Antibody variants against a glyoxalase-like domain-containing protein

Target, a glyoxalase-like domain-containing protein from Micrococcales: MASVLAGLDHIQLPVTDLAASSAWYERLLGFRVLTDYGSSAMLRAEGGPDLMLWEAPGHSPMKLMVSGEERPVFFLRTTEIHALAERFAAEGVDVESFDDGGFALFLKFFDPDGTLLGLIQHAA

Starting antibody Fv, numbered sequentially along its heavy (H:) and light (L:) chains: VH: QVQLQESGPGLVKPSQTLSLTCSFSGFPFTEPFMRIGWIRQPSGKGLEWLAYINLNDDKYYNPSLKSRLTISKDTSKNQVSLKITSVTAADTAVYFCARTSHRQLFYWGQGTLVTVSS VL: DIQMTQSTSSLSASVGDRVTITCRASQRIKNYLAWYQQKPGKAVKLLIYYASMLLSGVPSRFSGSGSGTDYTLTISSLQQEDFATYFCQQGYSNLTTFGQGTKLEIK

A model of the two together, with the target as the first chain:
């Protein structure tokens, strides 16, 4: 039976400064701004769903808490995780951890508002 | 390209204050978790961390030396400075500045020698 | 304070040897462990961060391992240019500390 859903269309995040965060996501993560709606913007990477940023001054960062431990709200797939880790080091991105899980490498980092995100690179 | 360069007096007399400056370029000092700090190495000995400072002016000092250390920054000049008061011959060392990333010291200056001598 | 101990201050080895340098922390440090190389009269260089992640440009003969309190730097086939002092460092605490250093000398 064919799926009645065509896929995940987009994910949404609050940000305190839309212009600064859009530029950060472009520069560090390779998203491009697809559409700027004024108080929000849709960003696109090479694959996966789009990312919609909503300007929300004073809003707390989105958090996923599991058994008292903060987890990344989503993971971004890459084949260049070591290059990104070193780029993050050069740019001063706040990296929470970088681990080898055997089947994949995992790098957890914070965006400018303190939202915890992950990078995953699957083993070949 | 990230670069850090130390400058200092070369020679300091005992009991005086040693002042060091780290000039940096190739990165924006705009993230509060990014730290610039000082490490020293006496001749033929190991590395001793002295202090860190970040954008928010949070300061961390080696506890054994804390009473003698002052770290500060001037972001308009891309500089971080360290002062060590009441120096003795034990303060003779090569002094390095370095920048953290991932809580490790990814970028180091070449070091500057300071000799404490009468 | 977290104490970092490199129990061996000096090692002698020949070109081609497998060399192992150890570092012990006084408490668990969650892989916030780095290895640095310093050649005589030269700047300090980062080799390995997060205990096992090799910095780009560092030769693949270098590797790091360990967890908890016990960490190891390995050079799988020693080369002439590897003659240097190697330091471990914990970045777990805001009050970072270094091991005493292990000087690698060529026989």
């Amino acid at each position: 039976m064919a799926s009645v859903l065509a896929g995940l269309d987009h994910i949404q995040l609050p940000v305190t400064d839309l212009a600064a965060s859009s530029a950060w996501y472009e520069r560090l993560l390779g998203f491009r701004v697809l559409t700027d709606y004024g108080s929000s913007a849709m960003l696109r990477a090479e694959g996966g769903p789009d990312l919609m940023l909503w300007e929300a001054p004073g809003h707390s960062p989105m958090k996923l808490m599991v058994s008292g431990e903060e987890r990344p709200v989503f993971f971004l797939r890459t084949t260049e995780i070591h290059a990104l880790a070193e780029r993050f080091a050069a740019e001063g991105v706040d990296v929470e951890s970088f681990d080898d899980g055997g089947f994949a490498l995992f790098l957890k980092f914070f965006d400018p508002d303190g939202t915890l995100l992950g990078l995953i690179q699957h083993a070949a | 390209q990230v670069q850090l360069q130390e400058s200092g007096p070369g020679l300091v007399k005992p009991s005086q204050t040693l002042s060091l400056t780290c000039s940096f370029s190739g990165f924006p000092f705009t993230e509060p978790f990014m730290r610039i700090g000082w490490i020293r190495q006496p001749s033929g000995k190991g590395l001793e961390w002295l202090a860190y400072i970040n954008l928010n002016d949070d300061k961390y000092y080696n506890p054994s030396l804390k009473s003698r250390l002052t770290i500060s920054k001037d972001t308009s000049k891309n500089q971080v400075s360290l002062k060590i008061t009441s120096v003795t011959a034990a303060d003779t060392a090569v002094y390095f500045c370095a920048r953290t990333s991932h809580r490790q010291l990814f970028y180091w200056g070449q070091g500057t020698l300071v000799t404490v001598s009468s | 304070d977290i104490q970092m101990t490199q129990s061996t201050s000096s090692l002698s080895a020949s070109v081609g040897d497998r060399v192992t340098i150890t570092c012990r922390a006084s408490q668990r440090i969650k892989n916030y462990l780095a290895w640095y190389q310093q050649k005589p009269g030269k700047a300090v260089k980062l080799l390995i961060y997060y205990a096992s992640m090799l910095l780009s440009g560092v030769p693949s003969r270098f590797s790091g391992s360990g967890s908890g309190t016990d960490y190891t730097l390995t050079i799988s086939s020693l080369q002439q240019e590897d003659f240097a002092t190697y330091f471990c460092q914990q970045g777990y605490s805001n009050l970072t500390t270094f091991g005493q250093g292990t000087k690698l000398e060529i026989k």

Every structure and outcome here is a prediction, and none rests on measurement.

1. Problem: Is the H:p.Phe33Arg variant predicted to bind less well than the starting design? Solution: No, far better, and it becomes the incumbent. The start has no reliable modelled placement on the target. Now H:Arg33, in CDR-H1, forms a salt bridge with target loop residue Asp94 and rests against target Phe110. The charge pairing probably helps anchor the antibody.

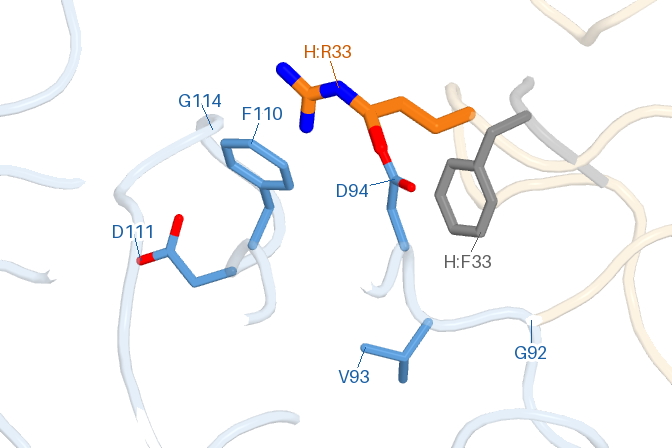
H:p.Phe33Arg, with the old side chain gray, the new one orange and target residues, including Asp94 and Phe110, blue. Here and below, any dashes link polar atoms that lie close in one sampled model; the text counts only contacts that most of the models share.

2. Problem: What happens to predicted binding if we go with H:p.Met34Ile? Solution: It is roughly unchanged, and the incumbent stays. Either side chain at this CDR-H1 position lies against target Gly92, suggesting that both hydrophobic shapes suit this loop.

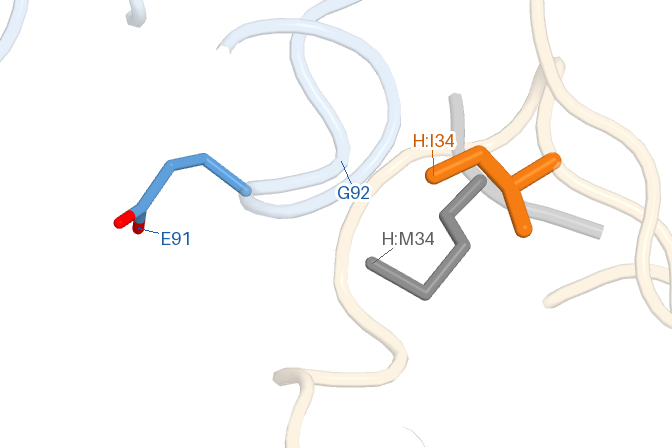
H:p.Met34Ile beside target Glu91 and Gly92.

3. Problem: H:p.Leu55Gly/H:p.Ser101Ala: keep or toss? Solution: Keep; predicted binding improves, and both swaps carry forward. H:55, in CDR-H2, makes no lasting target contact before or after. In CDR-H3, H:Ala101 gives up serine's hydrogen bond to the backbone of target Ala89 but still sits against that residue. Elsewhere, L:Met53 gains contact with target His82, while L:Tyr50 leaves target Ser97. A small nonpolar group may suit Ala89, but neither swap is tested alone.

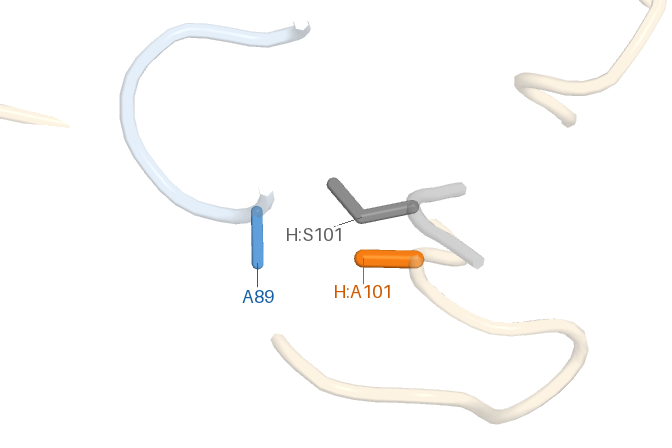
H:p.Ser101Ala beside target Ala89.

4. Problem: Is H:p.Arg33Asp/H:p.Met34Thr a gain-of-affinity change? Solution: No, it sharply reduces predicted affinity and is dropped. H:Arg33 pairs with target Asp94 and touches target Glu96 and Phe110, whereas H:Asp33 puts a negative charge beside Asp94. H:Thr34 only grazes target Gly92, and contacts from H:Glu31 to target Asp94 and H:Tyr107 to target Ala90 fall away. Charge repulsion is a likely cause, though the threonine may contribute.

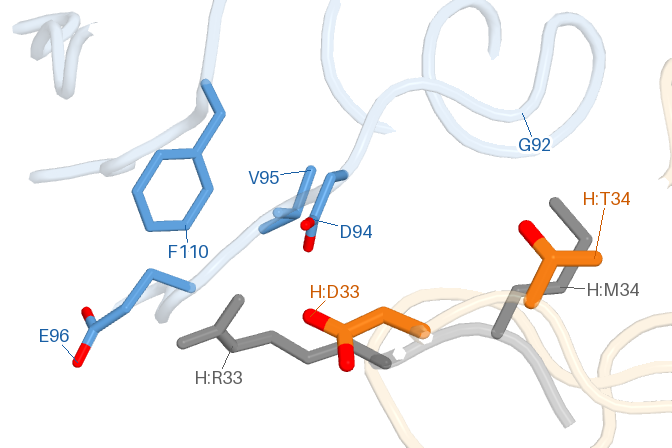
H:p.Arg33Asp/H:p.Met34Thr with target Gly92, Asp94, Glu96 and Phe110.

5. Problem: Does L:p.Tyr49Leu/L:p.Tyr50Arg impair binding? Solution: Yes, predicted binding is severely impaired, so the incumbent stands. Framework L:Tyr49 and CDR-L2 L:Tyr50 both press against Phe98 on a target strand. Without them, the antibody cannot be placed with confidence. Lost aromatic packing is a plausible reason, but the two swaps' effects are not separated.

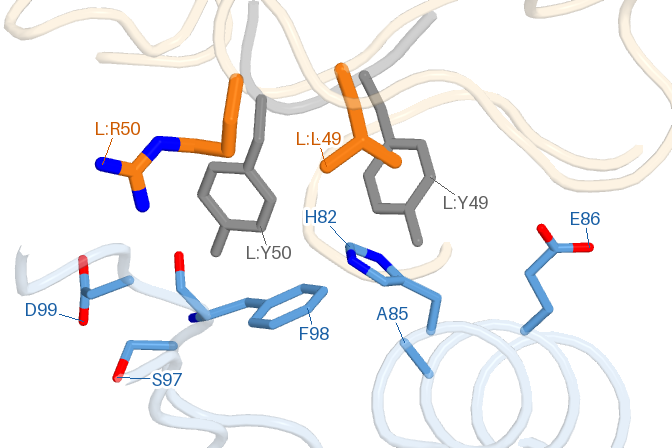
L:p.Tyr49Leu/L:p.Tyr50Arg laid onto the incumbent's pose, near target His82, Phe98 and Asp99.

6. Problem: What does H:p.Gly55Phe do to affinity for the target? Solution: It leaves predicted affinity about the same and is not adopted. Neither residue steadily touches the target, although H:Arg33 loses contact with target Glu96, and L:Met53 with target His82. This tolerance hints that the gain in variant 3 owes more to H:Ala101, without proving it.

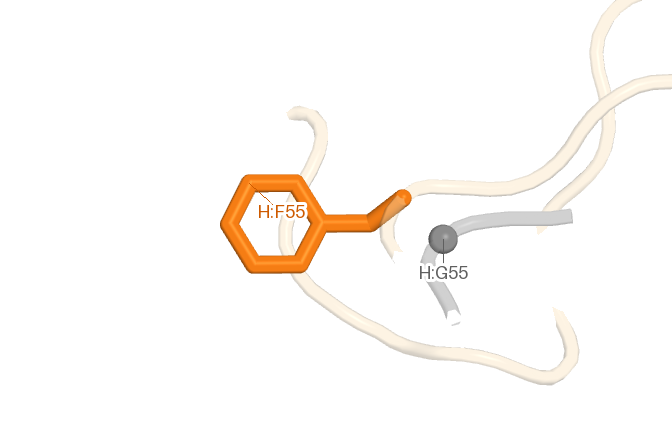
H:p.Gly55Phe, with no target residue near enough to draw.

7. Problem: Is the H:p.Pro28His/H:p.Ala101Ile variant predicted to bind less well than the incumbent? Solution: Yes, far less well, and it is set aside. In the incumbent, H:Pro28 of CDR-H1 just brushes target Glu91, and H:Ala101 sits against target Ala89. The variant has no dependable pose. Isoleucine may be too bulky beside the target helix, or losing proline may reshape CDR-H1.

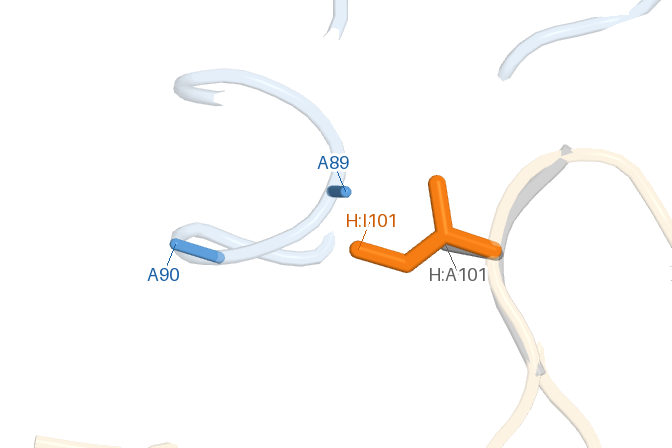
H:p.Ala101Ile laid onto the incumbent's pose, beside target Ala89 and Ala90.

8. Problem: What happens to predicted binding if we go with H:p.Arg99Glu? Solution: It gets much weaker, so arginine stays. H:Arg99, in CDR-H3, hydrogen-bonds to the backbone of target Ala89. Glutamate cannot donate that bond and brings negative charge toward an acidic target, which may explain why no clear binding arrangement emerges.

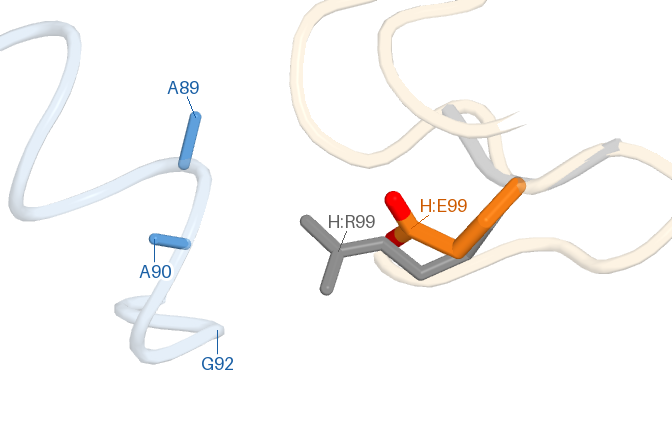
H:p.Arg99Glu laid onto the incumbent's pose, near target Ala89, Ala90 and Gly92.

9. Problem: H:p.Tyr107Trp/L:p.Ser56Lys: keep or toss? Solution: Toss; predicted binding worsens greatly. H:Tyr107, in CDR-H3, covers target Ala89 and Ala90 and hydrogen-bonds to the latter's backbone. L:Ser56, in CDR-L2, hydrogen-bonds to target Glu86 through both backbone and side chain. The variant has no reliable placement, even though lysine could in principle pair with glutamate. Either larger residue may disrupt a close fit.

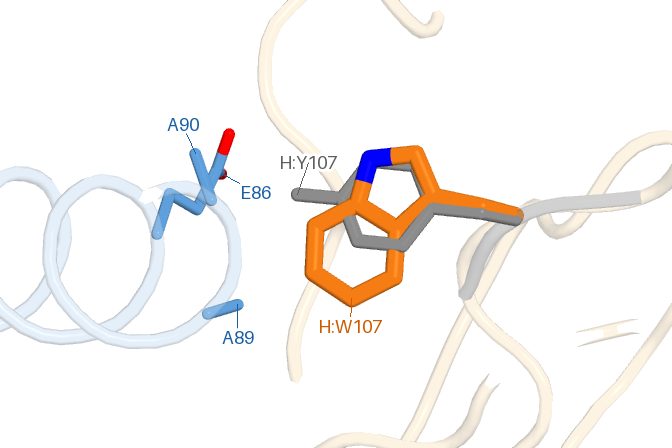
H:p.Tyr107Trp laid onto the incumbent's pose, near target Glu86, Ala89 and Ala90.

10. Problem: Is L:p.Leu55Ser a gain-of-affinity swap? Solution: No, it greatly reduces predicted affinity, and leucine stays. L:Leu55, in CDR-L2, leans on target Glu86, while serine makes no steady contact. H:His102 gains contact with target Ala89, and L:Tyr32 and L:Tyr50 gain hydrogen bonds to the target backbone, but H:Glu31 and H:Arg33 lose target Asp94 and Glu96, respectively. This rearrangement suggests that leucine helps seat the whole antibody.

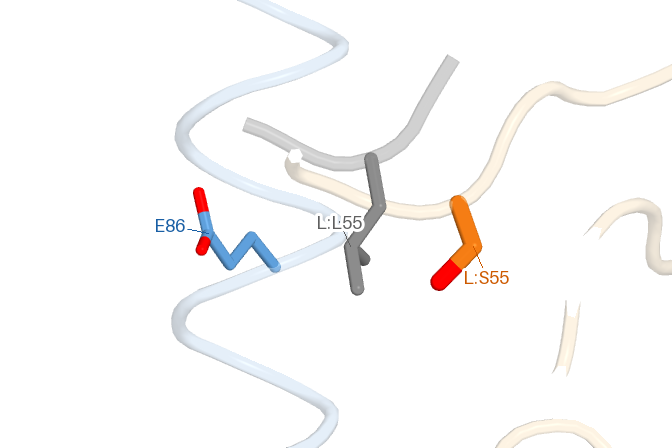
L:p.Leu55Ser beside target Glu86.

11. Problem: Does H:p.Arg35Tyr impair binding? Solution: No; predicted binding is left essentially intact, and the incumbent remains. Neither residue at this CDR-H1 position consistently reaches the target. L:Tyr50 gains a hydrogen bond to the backbone of target Asp100 while H:Tyr107 loses its packing against target Ala90, changes that may offset each other.

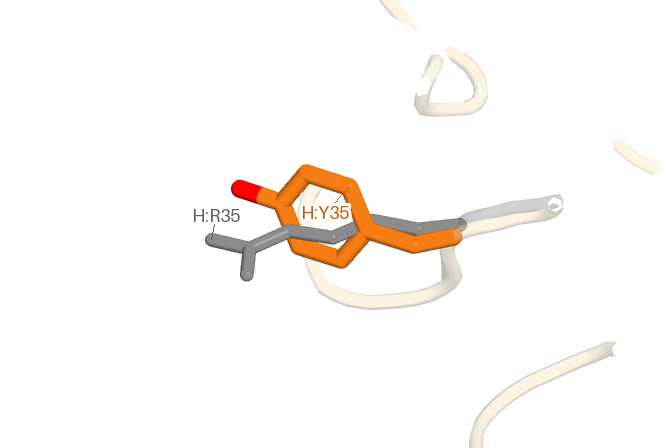
H:p.Arg35Tyr, with no target residue near enough to draw.

12. Problem: What does L:p.Tyr49Val do to affinity for the target? Solution: It reduces predicted affinity steeply and is dropped. Valine replaces a ring that meets target Phe98, and the modelled pose becomes uncertain. L:Tyr50 is unchanged this time, so L:Tyr49 appears important in itself, perhaps because a smaller aliphatic side chain cannot reproduce its ring contact.

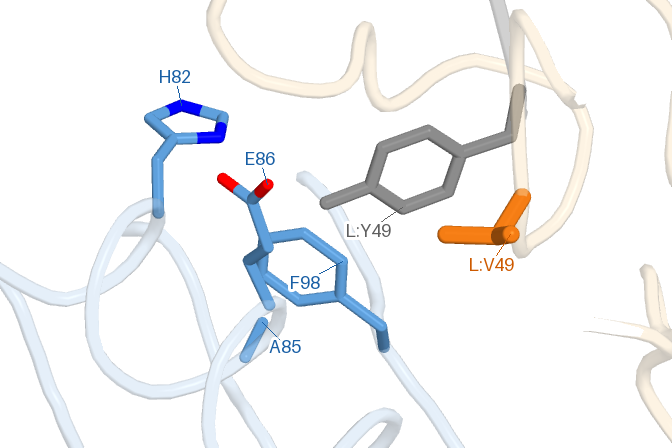
L:p.Tyr49Val laid onto the incumbent's pose, near target His82, Ala85, Glu86 and Phe98.

13. Problem: Is the L:p.Ser56Pro variant predicted to bind less well than the incumbent? Solution: Yes, far less well, so serine stays. Proline has neither the hydroxyl nor the backbone NH with which L:Ser56 holds target Glu86, and it may also distort the loop. These changes could account for the lack of a convincing pose.

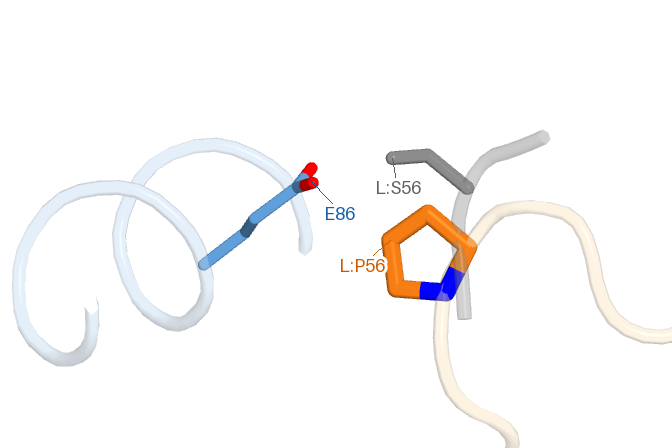
L:p.Ser56Pro laid onto the incumbent's pose, beside target Glu86.

14. Problem: What happens to predicted binding if we go with H:p.Glu31Ala? Solution: It improves, and this variant becomes the incumbent. H:Glu31, in CDR-H1, touches target Asp94, bringing two negative charges together. Alanine keeps the contact without the charge, and neighbouring H:Pro32 now meets Asp94 too. Relief of repulsion is the likely explanation.

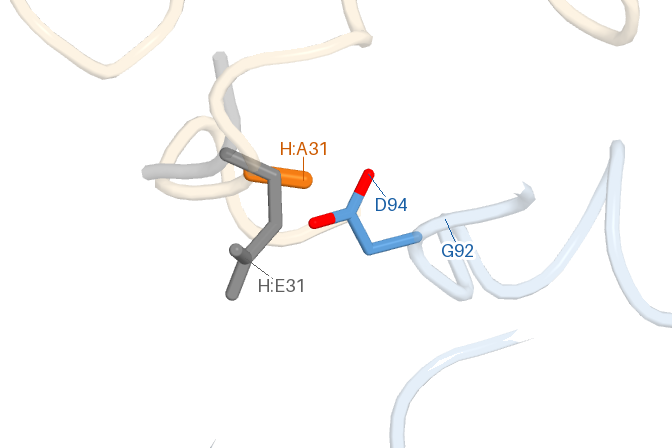
H:p.Glu31Ala beside target Gly92 and Asp94.

15. Problem: H:p.Gly26Leu: keep or toss? Solution: Either would do; predicted binding is about the same, and the incumbent retains glycine. This CDR-H1 position only skims target Ala90 with either residue, so the added hydrophobic bulk apparently finds little to rest on.

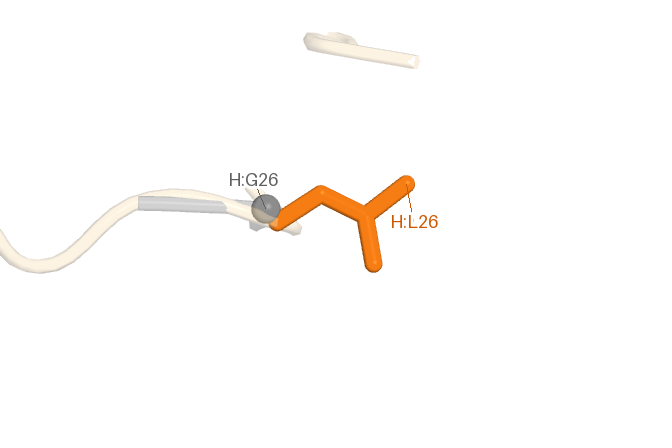
H:p.Gly26Leu, with no target residue near enough to draw.

16. Problem: Is H:p.Pro32Ala/L:p.Leu55Tyr a gain-of-affinity change? Solution: No, predicted affinity falls sharply, and neither swap is kept. H:Ala32 scarcely reaches target Asp94, where proline packs, while L:Tyr55 contacts target Glu86 just as leucine does. A looser CDR-H1 or an awkwardly fitting tyrosine could be responsible; the pair does not reveal which.

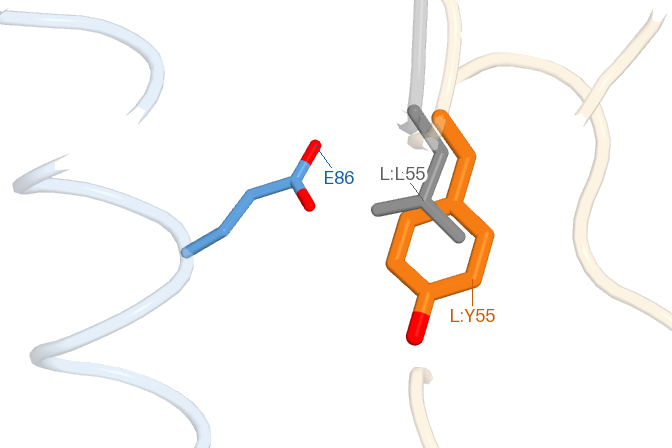
L:p.Leu55Tyr beside target Glu86.

17. Problem: Does H:p.Phe106Tyr impair binding? Solution: Yes, predicted binding is impaired, and phenylalanine stays. Either ring at this CDR-H3 position lies against target Ala89, but with tyrosine, L:Met53 loses target His82 and L:Leu55 loses target Glu86. The added hydroxyl may nudge the light chain away from the helix.

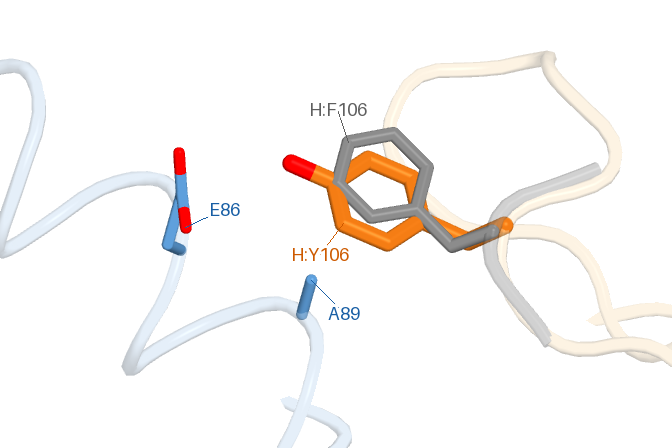
H:p.Phe106Tyr beside target Glu86 and Ala89.

The best design overall is variant 14, which carries H:p.Glu31Ala/H:p.Phe33Arg/H:p.Leu55Gly/H:p.Ser101Ala. It has a confidently modelled interface and is predicted to bind far better than the start.

Its sequence: VH: QVQLQESGPGLVKPSQTLSLTCSFSGFPFTAPRMRIGWIRQPSGKGLEWLAYINGNDDKYYNPSLKSRLTISKDTSKNQVSLKITSVTAADTAVYFCARTAHRQLFYWGQGTLVTVSS VL: DIQMTQSTSSLSASVGDRVTITCRASQRIKNYLAWYQQKPGKAVKLLIYYASMLLSGVPSRFSGSGSGTDYTLTISSLQQEDFATYFCQQGYSNLTTFGQGTKLEIK

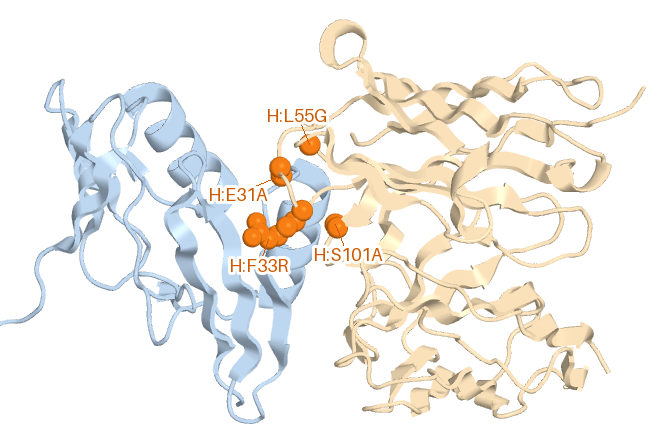
The whole final complex, with the target pale blue, the antibody pale orange and side chains that differ from the start as orange spheres.

At the target's Asp94 loop, the predictions favor a positive arginine at H:33, flanked by an uncharged alanine at H:31 and, less certainly, proline at H:32. Methionine or isoleucine serves at H:34. Along the target helix, they favor close nonpolar packing on Ala89 from small H:Ala101 and aromatic H:Phe106, with H:Arg99, H:His102 and H:Tyr107 supplying hydrogen bonds to the helix backbone. In the light chain, they favor leucine at L:55 and a hydrogen-bonding serine at L:56 against target Glu86, and tyrosine at L:49 against target Phe98, which L:Tyr50 and L:Met53 also touch.

The predictions disfavor acidic residues near target Asp94 or at H:99, removal of the L:49 ring, serine at L:55, proline at L:56 and an added hydroxyl at H:106. Larger residues at H:101, H:107, L:55 and L:56 are suspect, though they appear only in paired swaps. Positions H:26, H:35 and H:55 have little or no target contact, and the single swaps tried there make little predicted difference.